Designing a minibinder for a Pseudomonadota HEAT repeat-containing protein

Target sequence: MSHYSKEELDRLLKSTDKNIVIDALMYLCFNIDDPEWIQDKCIEAIESGKDEDVRGLGITCIGHVARMYSQINRKKVMPVLEHQLSNESLSGRAQDALDDIESFVK

Starting binder sequence: SEELEKLLKKFRRHHERFEIYLEKIVKKMEEAVEEGDFEELKKLLKRFKFRLEFYEVMRESYVEQFEEIIEENQ

The predicted pose of the binder on its target:
Amino acid sequence: MSHYSKEELDRLLKSTDKNIVIDALMYLCFNIDDPEWIQDKCIEAIESGKDEDVRGLGITCIGHVARMYSQINRKKVMPVLEHQLSNESLSGRAQDALDDIESFVK
Amino acid sequence: SEELEKLLKKFRRHHERFEIYLEKIVKKMEEAVEEGDFEELKKLLKRFKFRLEFYEVMRESYVEQFEEIIEENQ
């Protein structure tokens, strides 16, 4: 089983192959025990991602951080999620992540 | 094993957070049905499908980690 460092994940997240990026996001979300770093990578995926599956996964992973750590950097995260409420494709996932923050983060 | 106990705690939390989501999303679906709001119901179902898929992928990952730890401790 492969184990990726943060440095390797940073490189994988810049791949032009969306499946490589998706796999890297899933891996870091589950395996990297650093909620601030995870949030930063998710925000990057949402803001600079070219593929809406990648951007949607970034949103969903932020919800995961809220659920598992009960910690969210609201200053960084809230503007990003709230912006996606106007994107028809992503608004449902954005609302779910916002609901998670409301439910599990003080 | 401390490793197993930590993993089990994460697994339980993952499961519990999904149960809370299910209760919330089903309540919203019931409200949409009662109001005849099929557009809202379609949106809620799409949200549920994405969340369910993420939940299932992560659950499979936890099971794989359990299997690895068990194999390592025989």

All structures and changes in binding described here are computed predictions, not measurements.

1. With the starting binder as the reference, what do R47T, F54Y and M58I in helix 2 do? Prediction: They are expected to reduce affinity greatly. Originally, R47 forms salt bridges with target D96 and D99, F54 rests against target M26, L57, T60 and H64, and M58 meets target F30. The variant cannot be placed reliably, so its contacts are unknown.

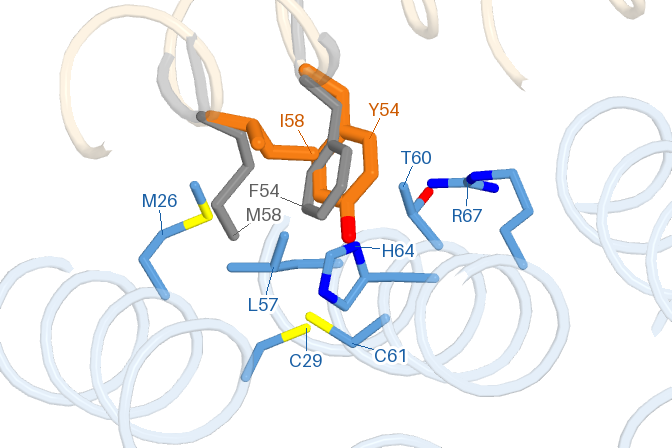
F54Y and M58I overlaid on the earlier pose near target M26 and H64, with old side chains gray, new ones orange and target residues blue. Here and below, any dashes link polar atoms that lie close in one sampled model; the discussion ignores those that don't recur across predictions.

2. What follows from R17N in helix 1 with K46A and F50L in helix 2? Prediction: A weaker binder is expected. The shorter N17 still touches target R67 and F104 but loses the hydrogen bond to the R67 backbone. L50 stays against target R93, and A46 gives up only a marginal contact. Binder K24 and R47 also lose polar links to target S103 and D99, respectively, which may contribute.

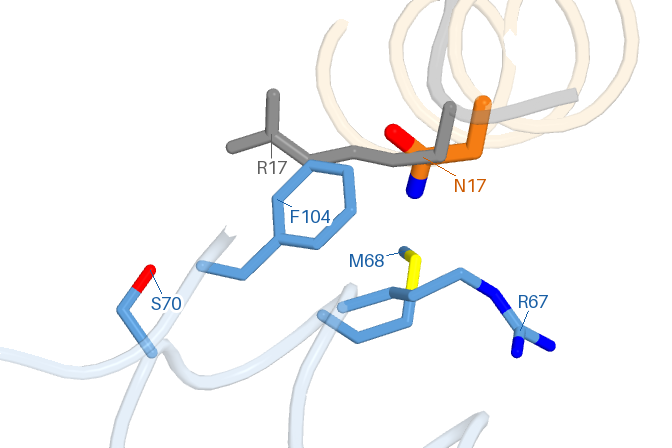
R17N beside target R67 and F104.

3. How does the binder respond to K24R, F50I and E68M? Prediction: The set is predicted to be deleterious. In helix 1, R24 trades a hydrogen bond to target S103 for salt bridges with target D99 and D100, while binder R47 loses its own bridge to D99. The two arginines may compete. I50 keeps the contact with target R93, and binder position 68 hardly participates.

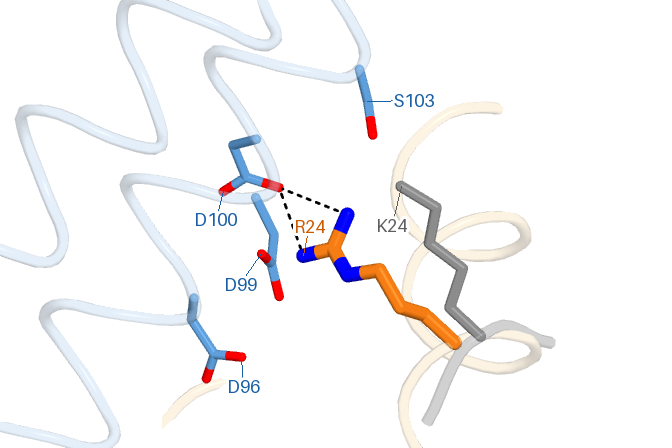
K24R near target D99, D100 and S103.

4. What is the effect of K10I and K28R, both in helix 1? Prediction: Affinity is expected to fall. I10 still lies against target M68, now joined by binder H14, but R28 only grazes target D99, where lysine made a salt bridge. Keeping the charge does not guarantee keeping the ion pair.

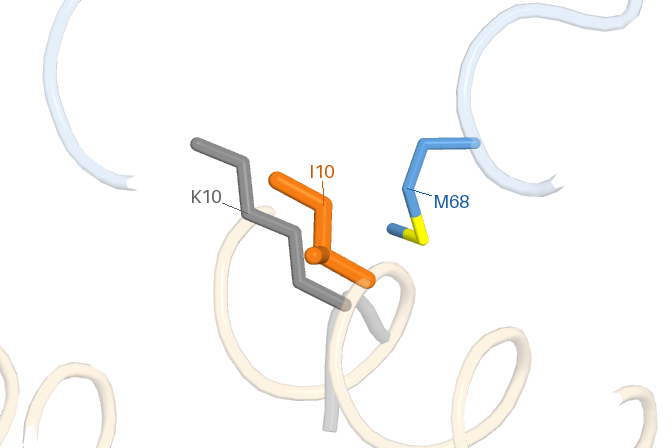
K10I beside target M68.

5. What happens with V57T and S61M in helix 2? Prediction: The pair is expected to enhance affinity greatly, and the variant becomes the reference. T57 touches target M26 as valine did. Serine at 61 reached only target F30, whereas methionine spans both M26 and F30. Fuller coverage of this hydrophobic patch is the likely reason, though neither replacement is tested alone.

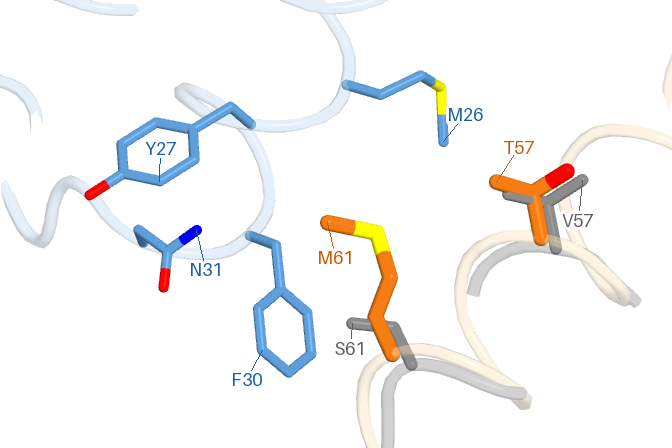
S61M and V57T near target M26 and F30.

6. How do R13K in helix 1 and E39K in helix 2 compare with this reference? Prediction: They are predicted to be neutral, and are not kept. Like arginine, K13 lies along target M68 and hydrogen-bonds to its backbone. Position 39 has no lasting target contact with either charge.

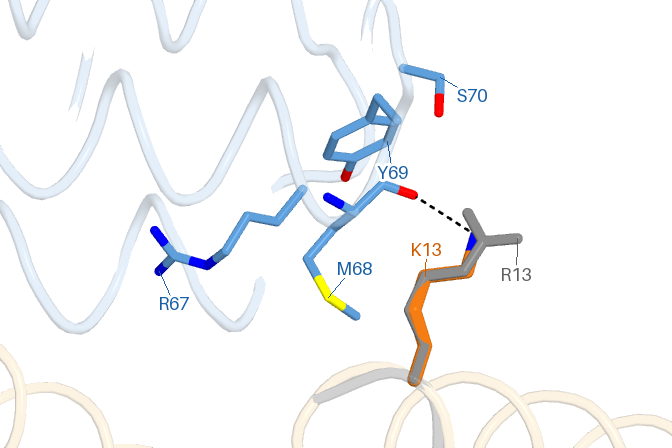
R13K beside target M68 and S70.

7. What about the helix 2 neighbors F50D and R51H? Prediction: A much weaker binder is expected. D50 gains a salt bridge with target R93, while H51 only brushes target R67, against which arginine rested despite their like charges. The new bridge may not repay the cost of stripping water from aspartate, or the long side chain at 51 may be missed.

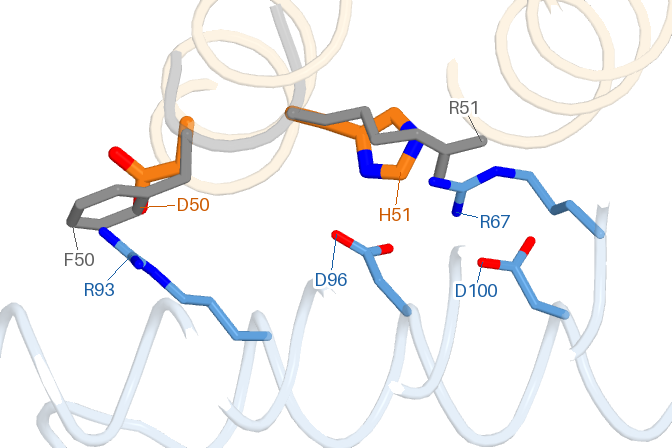
R51H and F50D near target R67 and R93.

8. What do R13I and F50H do together? Prediction: Affinity is expected to stay about level, so the reference stands. I13 remains against target M68 but cannot hydrogen-bond to its backbone. H50 keeps a ring against target R93 and adds a hydrogen bond. Either both replacements are mild or their effects cancel.

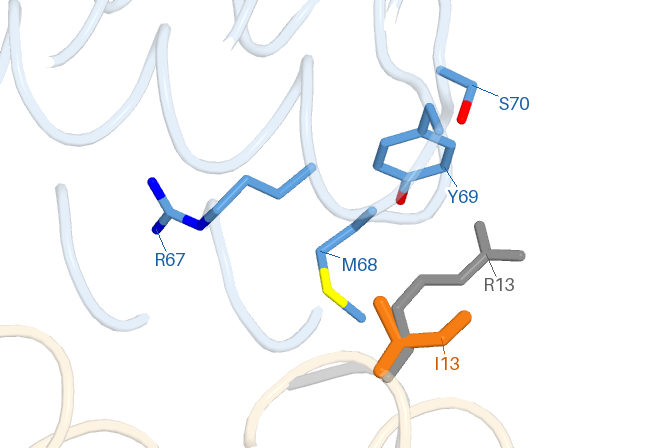
R13I near target R67 and M68.

9. And F50H combined with M29I and Q65K? Prediction: This step is predicted to be neutral and is not adopted. H50 again hydrogen-bonds to target R93, position 29 stays off the interface, and K65, late in helix 2, touches target F30 as glutamine did. Binder M58 slips off target M26 without an evident net cost.

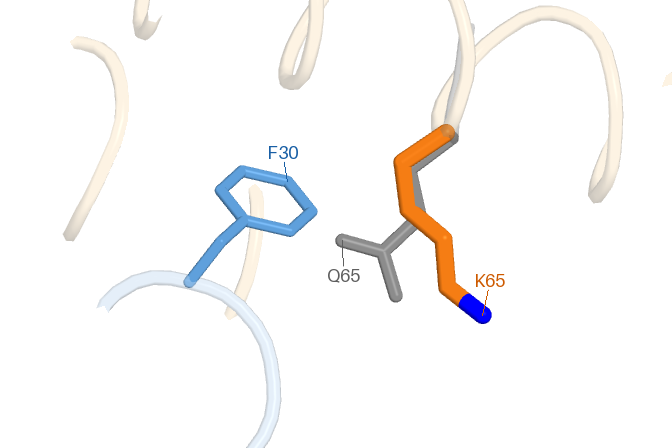
Q65K beside target F30.

10. How does helix 2 take R51Y, F54Q and E68F? Prediction: The combination is predicted to be strongly deleterious. No dependable binding arrangement emerges. Binder E68 only skimmed the target, so the likelier causes are removing R51 from target R67 and putting a polar amide in the largely hydrophobic site of F54.

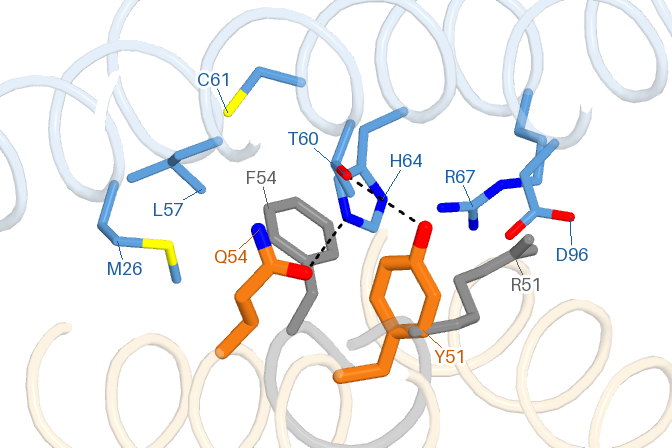
F54Q and R51Y with target M26, L57, H64 and R67.

11. What results from Y21P in helix 1 with K46R and R51H? Prediction: A large drop in affinity is expected. The binder shifts, P21 loses tyrosine's hydrogen bond to target D96, and H51 has no stable target contact. R46 pairs with target D23, but binder R47 loses target D99. Proline lacks a backbone NH and may distort the helix.

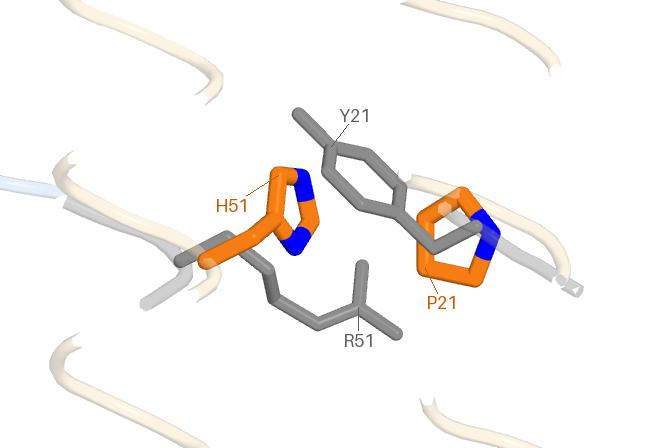
R51H and Y21P, with the old binder overlaid on the new pose and no target residue near enough to draw.

12. What do R12I and H14F in helix 1 do alongside Q65K? Prediction: They are predicted to be beneficial, and all three enter the reference. F14 settles against target M68, which histidine hardly reached, as binder K10 withdraws. I12 is off the interface, K65 stays on target F30, and binder M58 gains target C29 and H64. Since Q65K was part of a neutral step earlier, the aromatic contact with methionine is the most plausible contributor.

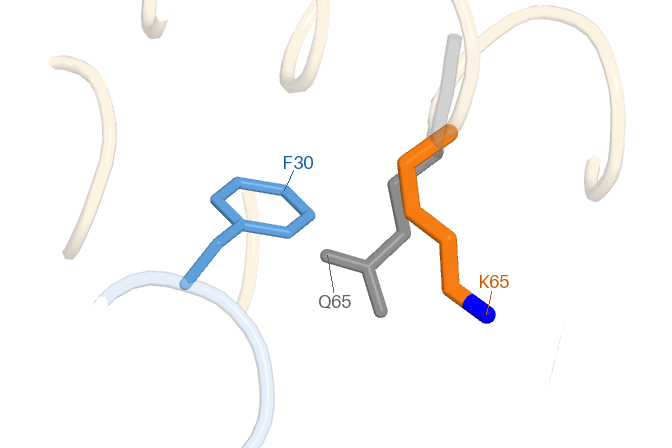
Q65K next to target F30.

13. How does this reference respond to K10F, R13L and F54Y? Prediction: Affinity is expected to fall sharply. F10 and L13 both touch target M68, but leucine forfeits hydrogen bonds to target S70 and the R67 and M68 backbone. Y54 keeps phenylalanine's contacts and hydrogen-bonds to target H64, while binder M58 loses target C29 and H64. Because R13I appeared in a neutral step, crowding by the new hydroxyl is a reasonable suspect.

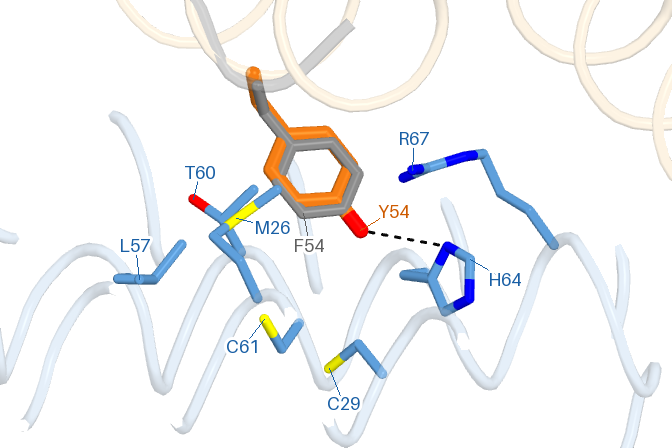
F54Y among target M26, L57, T60 and H64.

14. What comes of F54L, M58T and K65W in helix 2? Prediction: The variant is expected to be a far weaker binder. Its position on the target is too uncertain to assign contacts. Shrinking both F54 and M58 probably leaves the surface around target M26 and H64 poorly covered; the effect of tryptophan near target F30 is unknown.

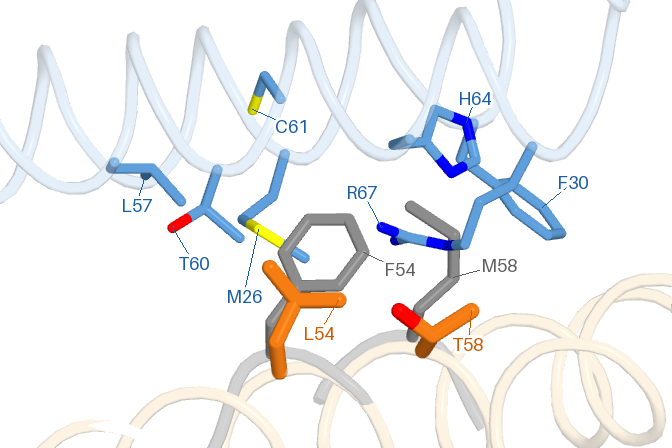
F54L and M58T overlaid on the earlier pose near target M26, F30 and H64.

15. What is the effect of Y21F and K46N? Prediction: Little change in affinity is expected, and neither is retained. Without the hydroxyl, F21 loses the hydrogen bond to target D96. N46 removes a positive charge near target R93. The bond may be worth little, or relief of repulsion may offset its loss.

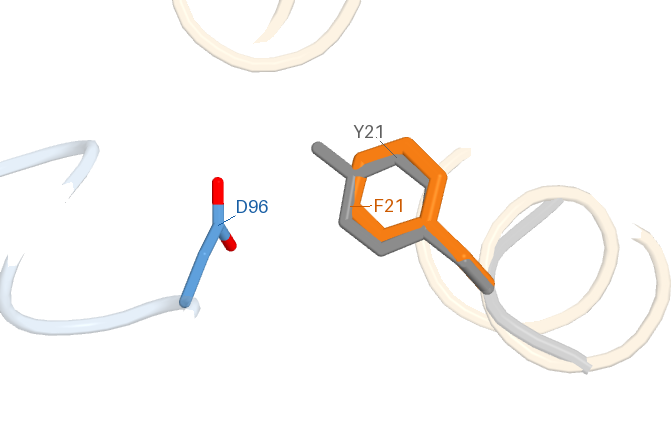
Y21F beside target D96.

16. What happens when R51Q accompanies F54L? Prediction: Reduced affinity is expected. Q51 replaces the like-charge contact with a hydrogen bond to target R67. However, L54 reaches only target M26 and T60, losing L57 and H64, and binder M58 and K65 leave target F30. Leucine seems an incomplete substitute for the ring.

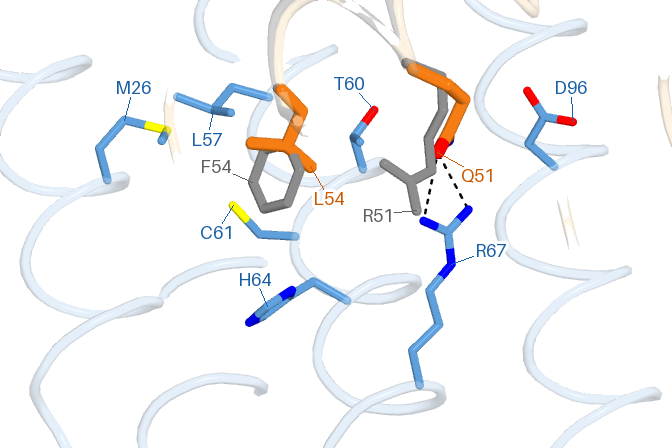
F54L and R51Q near target M26, T60 and R67.

17. How do R17M and F54Q fare? Prediction: They are predicted to be highly deleterious. M17 keeps touching target R67 and F104 but loses the backbone hydrogen bond. Q54 hydrogen-bonds to target T60 and R67 while abandoning M26, L57 and H64, and binder M58 and K65 again leave target F30. New polar bonds apparently cannot make up for these losses.

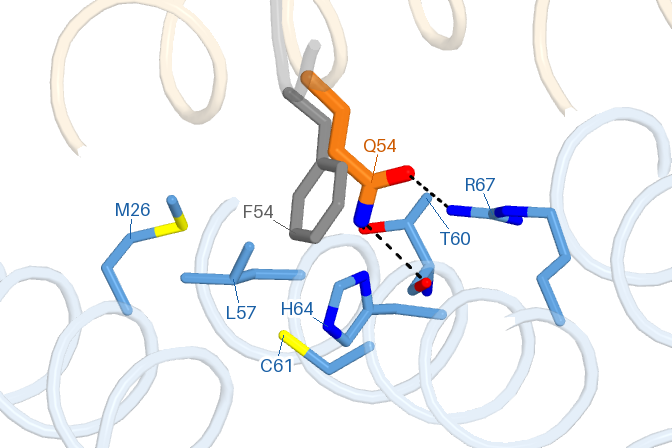
F54Q near target T60 and R67.

18. What do F54A and Y62F in helix 2 do? Prediction: A much weaker binder is expected. F62 meets target F30 as tyrosine did, but A54 scarcely reaches even target T60. Binder M58 loses target C29 and F30, and K65 also leaves F30. This suggests that the ring at 54 both fills its own site and seats the helix beyond it.

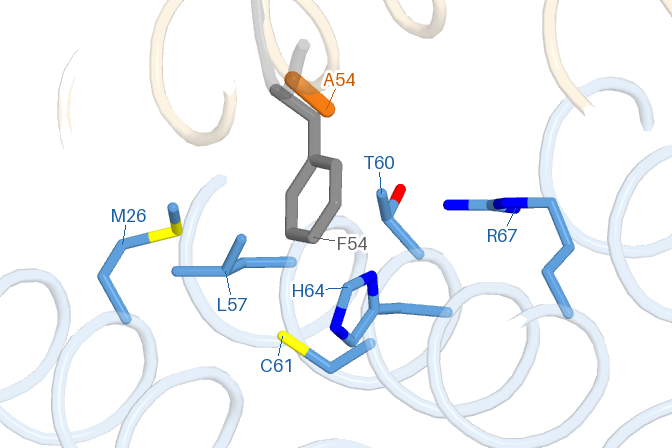
F54A near target M26, L57, T60 and H64.

19. What follows from F14V, M58I and K65I? Prediction: The replacements are predicted to be deleterious. V14 still touches target M68 and I65 target F30, but I58 no longer reaches target C29. Binder R13 also loses hydrogen bonds to target S70 and the R67 backbone. The shorter, branched side chains at 14 and 58 may fit less closely.

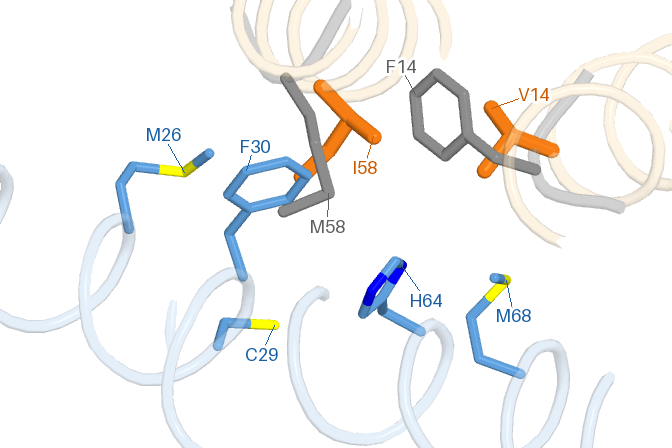
M58I and F14V near target C29, F30 and M68.

The best design is the reference from step 12, carrying R12I, H14F, V57T, S61M and Q65K. It has a confidently modelled interface and is expected to be a much stronger binder than the start.

Final binder sequence: SEELEKLLKKFIRFHERFEIYLEKIVKKMEEAVEEGDFEELKKLLKRFKFRLEFYETMREMYVEKFEEIIEENQ

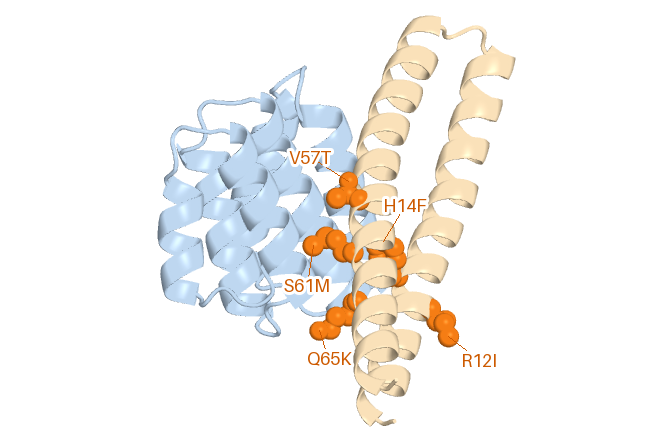
The final complex, with the target pale blue, the binder pale orange and side chains that differ from the start as orange spheres.

The predictions favor close hydrophobic coverage of the target surface from M26 and F30 to L57, T60 and H64. On binder helix 2, that means phenylalanine at 54 and long, flexible methionines at 58 and 61. Every variant with a smaller, polar or hydroxyl-bearing residue at 54 fares worse, although each carries other replacements too. On helix 1, the predictions favor phenylalanine at 14 against target M68.

Around these, they favor keeping binder R17 on the backbone of target R67, R51 along its side chain, K24 by target S103, K28 near target D99, and R47 paired with target D96 and D99. Position 50 appears to suit a ring, phenylalanine or histidine, against target R93, while 13, 21 and 65 allow some variation. The predictions argue against proline within helix 1 and against adding hydrogen bonds or salt bridges at the expense of hydrophobic fit.